Side-chain substitutions in a minibinder against 5'-nucleotidase

The target was 5'-nucleotidase, with the sequence: MHYQNILFDLDGTLTDPREGITRSIQYALAQLGIDEPDLRQLEHFIGPPLLQCFMSSYDFDEARAWEAVNHYRARFKDVGLYENRVFEGVGELLELLGGQGRTLYIATSKPTVFAAEIARHFDFARHFKVIYGSELDGTRTNKVELIEHLLACEGLDPTRTLMIGDRKHDLIGAHRNGLRAAGVGYGFGSREELMAENPAHYFASLGELREAFAAG

The starting binder, a 70-residue minibinder, was: SEEQKIYKEYLKKMREAMEKFKEAVGKIKSQEAQVEFEMELFDEYMEAKNPEELEEFAEKIEEKVEEYLQ

Here is the predicted structure of the unmutated complex.
Amino acid sequence: MHYQNILFDLDGTLTDPREGITRSIQYALAQLGIDEPDLRQLEHFIGPPLLQCFMSSYDFDEARAWEAVNHYRARFKDVGLYENRVFEGVGELLELLGGQGRTLYIATSKPTVFAAEIARHFDFARHFKVIYGSELDGTRTNKVELIEHLLACEGLDPTRTLMIGDRKHDLIGAHRNGLRAAGVGYGFGSREELMAENPAHYFASLGELREAFAAG
Amino acid sequence: SEEQKIYKEYLKKMREAMEKFKEAVGKIKSQEAQVEFEMELFDEYMEAKNPEELEEFAEKIEEKVEEYLQ
Repeated sequence: MHYQNILFDLDGTLTDPREGITRSIQYALAQLGIDEPDLRQLEHFIGPPLLQCFMSSYDFDEARAWEAVNHYRARFKDVGLYENRVFEGVGELLELLGGQGRTLYIATSKPTVFAAEIARHFDFARHFKVIYGSELDGTRTNKVELIEHLLACEGLDPTRTLMIGDRKHDLIGAHRNGLRAAGVGYGFGSREELMAENPAHYFASLGELREAFAAG
Repeated sequence: SEEQKIYKEYLKKMREAMEKFKEAVGKIKSQEAQVEFEMELFDEYMEAKNPEELEEFAEKIEEKVEEYLQ
């Protein structure tokens, strides 16, 4: 693997945020008078920009969608952030990559303030040079814009940089910026969704991802 | 409706406050300090329920950012 720089998505790639995200969405919907008792119906919110998900899934206009986002964040900041877990083997993977002299970044649609707290709380922040997320006003929730910003700020060579993610927007964002991408099958995106974007790599498991980099 | 009008005014003021917030964050040099500033002001933002309180929040941003420029 010739990549000097590795960009990781957070949700569904490093962490399983299902409980925190779906419960906080359920809470937000309840504040707006909408009862959704089956959290599995809310899992499609994991990955894409939150505002857009409210608008498309519930036919909210922008004002009502922001109201939903604000209710979501009220629970997410104090509770949902911590209803999360690191995927088994992530620690070993990050130590391997750092030990190979690679520079690691997080590139997430999640607001930077929440991503940074998650990385601190679950004790994996130290592996990353910088965490790049969105701003609370929705700026850079789009992966194309986020990765463009990251590359400019860090002065990275796109040809030596890999984006690793579990959803199609990770792969789209990478390819639009001249990066190669790896899709991971252990997150929330389907194999079909990821393979449709023609990734340079596909890893069905975190073990496969680690083995690929262990070989050099 | 009257409810829609109220939400549109709230949304306008929210966008204005967020622009000031984003500008203030940009003056802070380290990501760690930016995150600390954002977390501290997030509760103030969430407590602003109407256009007037959002204007008060926007004024607090300018005051608070000075503590992070020292």

All structures and effects described here were computed, and none was confirmed by experiment.

The first step was E44->L, in the binder's second helix, where the glutamate made no lasting contact with the target. Predicted binding held steady. The leucine found no partner either, so the starting design remained the current lead.

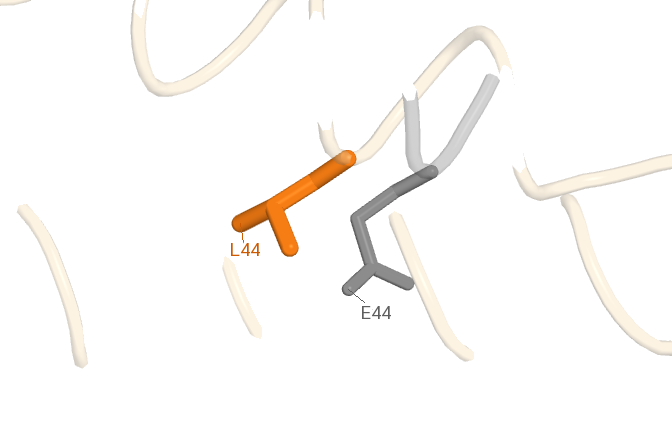
E44->L is shown with no target residue near enough to draw, in close-up colours of gray for the old side chain, orange for the new and blue for the target. Only one of the repeated predictions is pictured each time, with dashes for its possible hydrogen bonds; the text goes by what most predictions agree on, which may be fewer bonds.

In the first helix, K22->R replaced a lysine that lay against a target loop at E135, formed a salt bridge with D137 and hydrogen-bonded to T139. The variant gained predicted affinity and became the current lead. Arginine kept these interactions and also packed against D137 and T139, while binder M18 reached target W66. The broad guanidinium group probably covered this acidic loop better than lysine's compact amine.

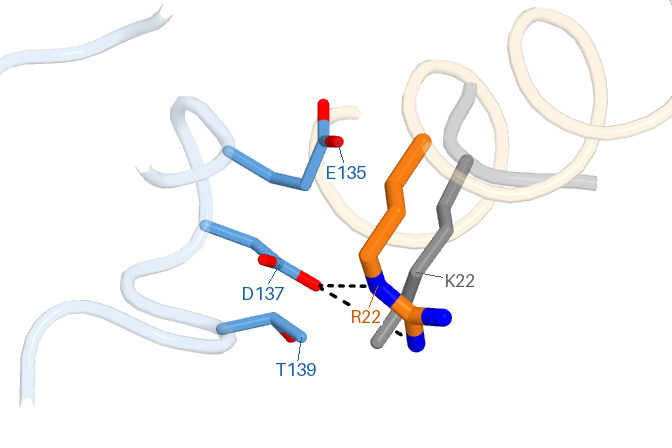
K22->R is shown with target E135, D137 and T139.

Q31->N shortened a second-helix glutamine that rested on target I131 and hydrogen-bonded to its backbone. By the model's reckoning, the variant was a far weaker binder than the current lead. No reliable bound arrangement emerged, but an amide one methylene shorter may have fallen short of the target's strand.

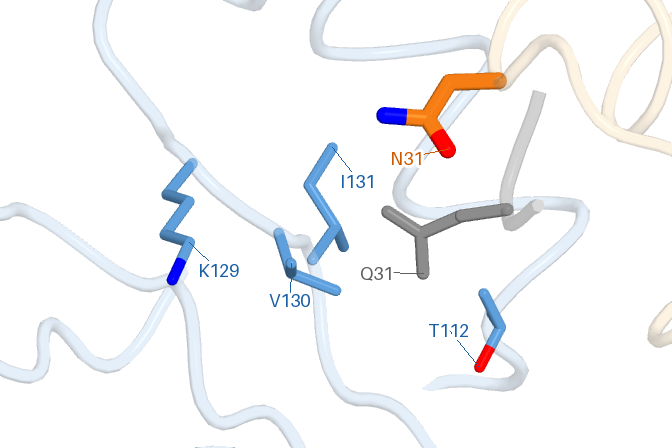
Q31->N is shown with target T112, K129, V130 and I131.

F21->Y added a hydroxyl to a first-helix ring that packed against target L136. The variant was predicted to bind less tightly than the current lead. Tyrosine only grazed L136, and neighbouring binder R22 lost its packing on target D137 and T139, though it gained a salt bridge with E135. The polar tip probably shifted the ring off its nonpolar partner.

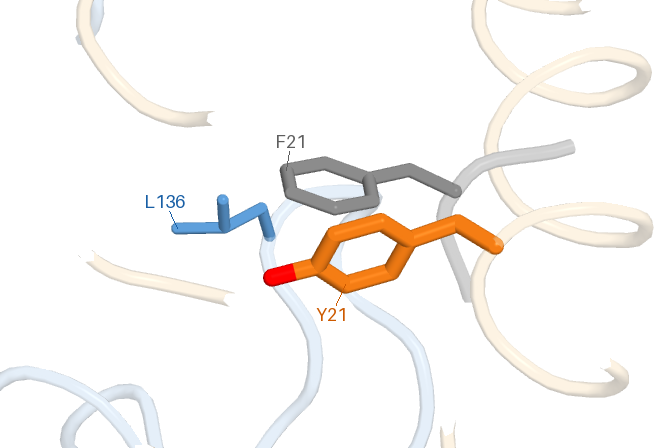
F21->Y is shown with target L136.

M46->S cut back a second-helix methionine lying across R73, A74 and K77 of a target helix. The substitution was predicted to be detrimental to binding. Serine made no persistent contact, and binder R22 lost its hydrogen bond to target T139. A small polar group presumably could not cover the surface that methionine had.

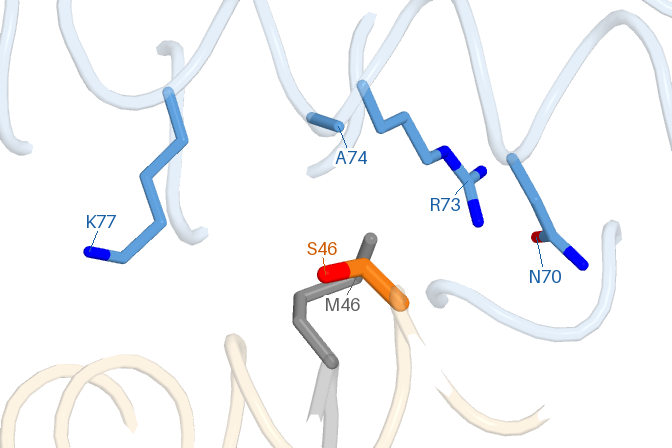
M46->S is shown with target N70, R73, A74 and K77.

E38->D shortened a second-helix glutamate that leaned on target V113, close to the like charge of E135. This binder was expected to bind far less avidly than the current lead. The model could not place it with confidence. Aspartate keeps the charge but offers less aliphatic chain, which may have been needed against V113.

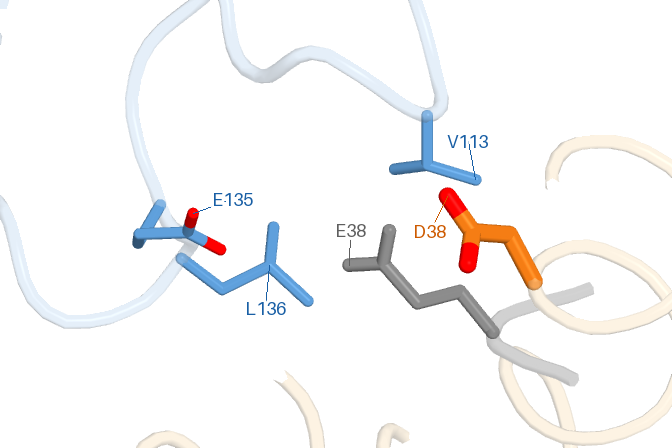
E38->D is shown with target V113, E135 and L136.

F42->W enlarged a second-helix ring seated among target K77, F114 and L136. Predicted binding deteriorated sharply. With no dependable complex to inspect, the cause was uncertain, though the indole may have been too bulky for the space.

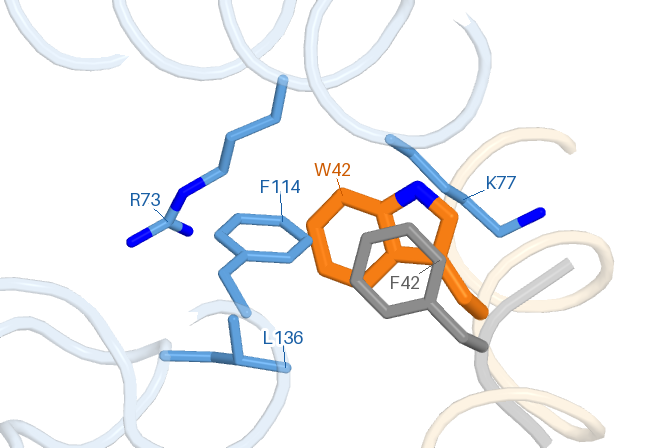
F42->W is shown with target R73, K77, F114 and L136.

M18->L altered a first-helix methionine that touched target W66 and D137. The variant gained a great deal of predicted affinity and became the current lead, with R22 retained. Leucine kept both partners and added target L136. Its branched, less flexible side chain probably fitted more snugly between the tryptophan and the loop.

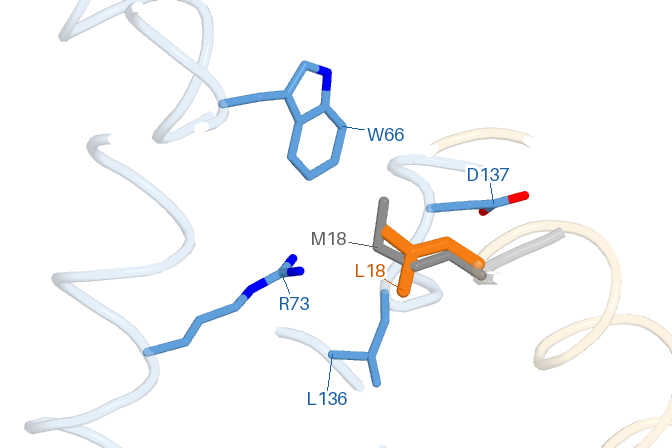
M18->L is shown with target W66, R73, L136 and D137.

R22->E reversed the charge of the binder arginine that engaged target E135, D137 and T139. In the model, this made a far weaker binder than the current lead. Glutamate packed against E135 and L136 and hydrogen-bonded to the L136 backbone, but the bonds to D137 and T139 were gone. Trading a salt bridge for repulsion from E135 was the likely cost.

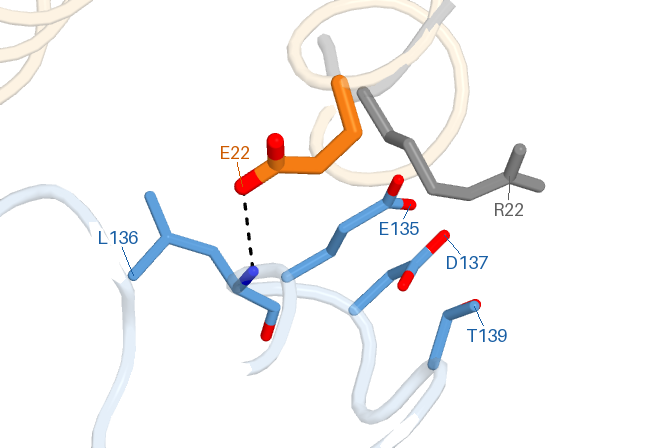
R22->E is shown with target E135, L136, D137 and T139.

M14->Q put an amide in place of a first-helix methionine resting on target W66. The prediction was for tighter binding, and the variant became the current lead. Glutamine left W66 and hydrogen-bonded to target N70. Binder Y45 also gained packing and a hydrogen bond with target R73, and binder M39 reached target E117. Pairing one amide with another may have settled the surrounding interface.

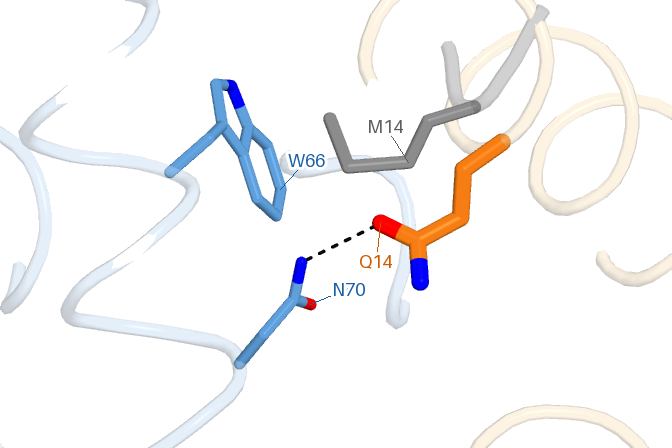
M14->Q is shown with target W66 and N70.

Y7->H exchanged a first-helix tyrosine that lay against target E67. The substitution was computed to be unfavorable for binding. Histidine kept that contact and formed a hydrogen bond to E67, so the local contacts did not explain the decline. Farther along, however, binder Y45 lost its hold on target R73 and L136.

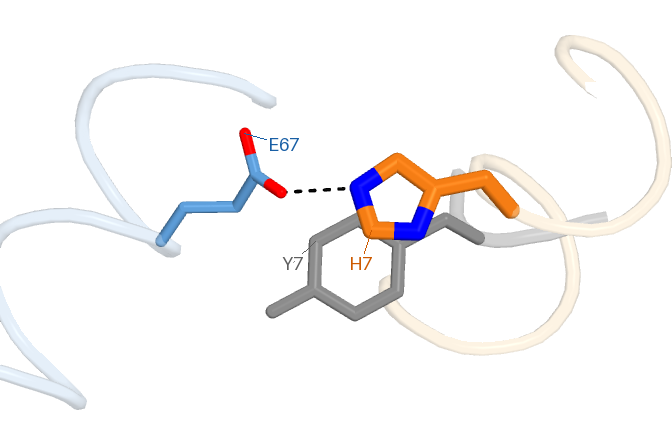
Y7->H is shown with target E67.

F42->L removed the binder's aromatic ring from among target K77, F114 and L136. The variant was expected to bind about as avidly as the current lead, which kept F42. Leucine stayed on K77 and met V113 in place of F114 and L136. Set beside the tryptophan result, this suggested that the site accepted a smaller hydrophobic group more readily than a larger one.

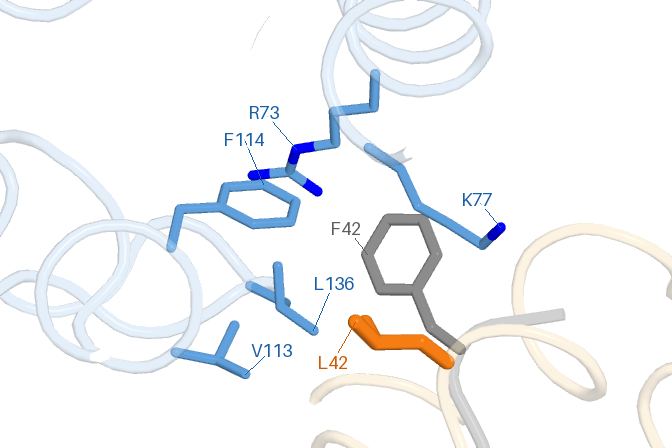
F42->L is shown with target R73, K77, V113, F114 and L136.

E38->Q neutralized the binder glutamate that lay on target V113 near E135. Predicted binding was essentially unchanged, and E38 was retained. Glutamine preserved the V113 contact, and relief of the like-charge pairing brought no evident benefit. Since aspartate had fared so poorly, length appeared to matter more than charge here.

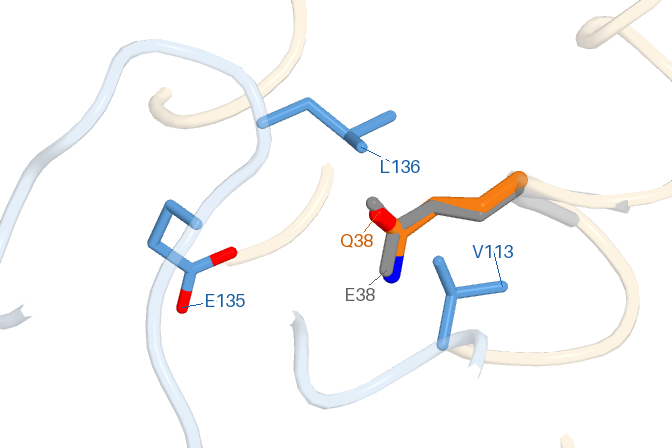
E38->Q is shown with target V113, E135 and L136.

M46->F introduced a ring where the binder's methionine now touched target R73 and A74. The variant lost predicted affinity. Phenylalanine met R73 and K77 but left A74, and nearby binder F42 shifted from target K77 and L136 toward V113. The rigid ring probably disturbed its neighbour, whereas methionine, longer than serine and more pliable than phenylalanine, could follow the surface.

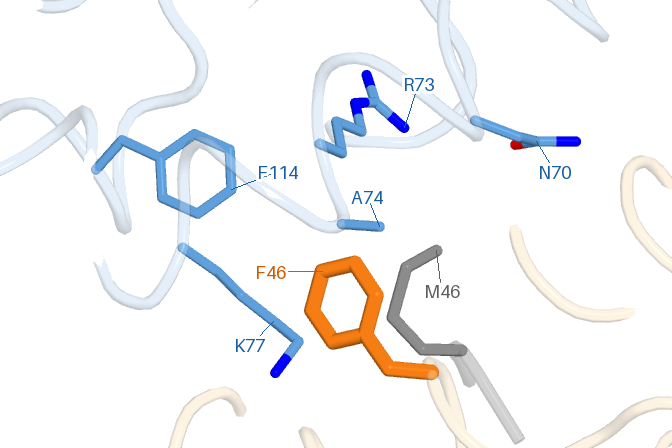
M46->F is shown with target N70, R73, A74, K77 and F114.

R22->K restored the binder's original lysine, now alongside L18 and Q14, in place of the arginine spread over target E135, D137 and T139. The model judged it a far weaker binder than the current lead. Lysine kept the salt bridge and hydrogen bond but packed only against E135, and binder Y45 lost its bonds to target N70 and R73. Positive charge alone seemed insufficient, and arginine's wider contact may have steadied the whole interface.

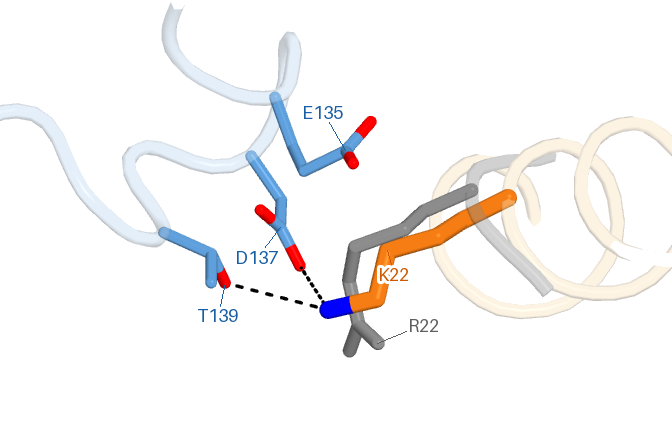
R22->K is shown with target E135, D137 and T139.

E19->K reversed the charge of a first-helix glutamate that only brushed target D137. The variant was predicted to bind about as tightly as the current lead and was not adopted. Lysine was just as marginal a contact, probably too peripheral for its complementary charge to count.

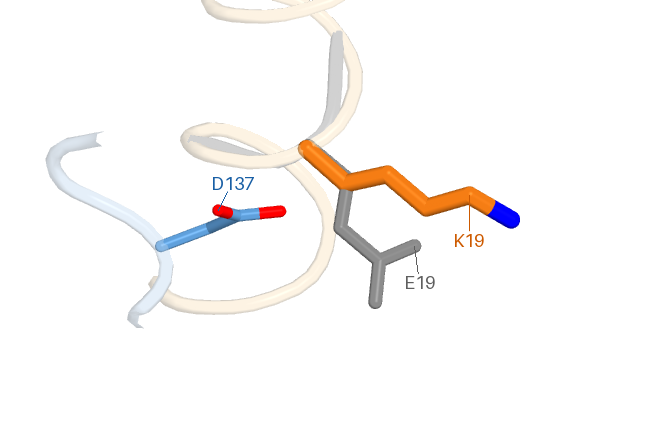
E19->K is shown with target D137.

E36->D shortened a second-helix glutamate that had no regular partner on the target. The substitution was predicted to be neutral for binding and was not carried forward. Aspartate made only a glancing approach to target R120, apparently too slight to matter.

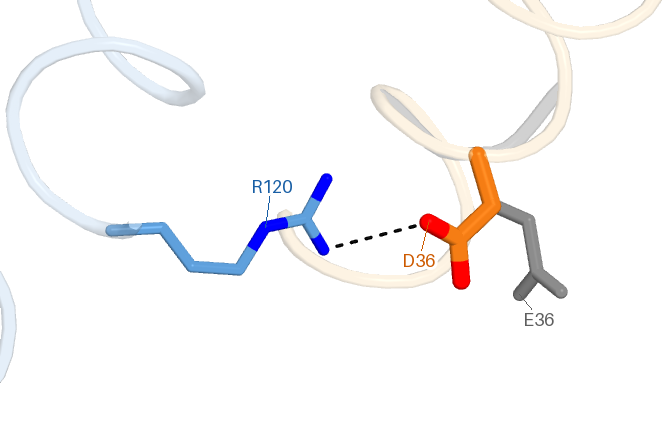
E36->D is shown with target R120.

The best design overall carried M14->Q + M18->L + K22->R. Its predicted binding was far better than that of the starting design, and its interface was modelled with confidence.

Its sequence was: SEEQKIYKEYLKKQREALEKFREAVGKIKSQEAQVEFEMELFDEYMEAKNPEELEEFAEKIEEKVEEYLQ

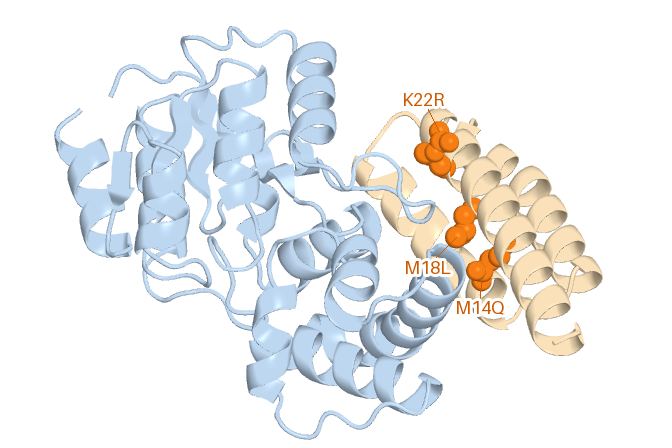
The final complex is shown with the target in pale blue, the binder in pale orange and the side chains that differ from the start as orange spheres.

The predictions favored a binder that gripped the target loop from E135 to T139 with both charge and nonpolar packing. This meant arginine at binder position 22, against target D137 and T139, with leucine at 18 and phenylalanine at 21 against target L136. Along the target helix from E67 to K77, they favored tyrosine at binder position 7, glutamine at 14 to bond with N70, and flexible methionine at 46. Binder position 42 suited a moderate hydrophobic group, either phenylalanine or leucine. Reach appeared important at 31, where glutamine met the backbone of target I131, and at 38, where glutamate or glutamine lay on target V113. Binder Y45 and the salt bridges from binder K8, R15 and D43 to target D61, E62 and K77, respectively, also belonged to the final interface but were never varied.

The predictions most strongly disfavored shortening binder positions 31 or 38, tryptophan at 42, and glutamate or lysine at 22. Histidine at 7, tyrosine at 21, and serine or phenylalanine at 46 were also unfavorable, while the substitutions tried at the peripheral positions 19, 36 and 44 made little predicted difference.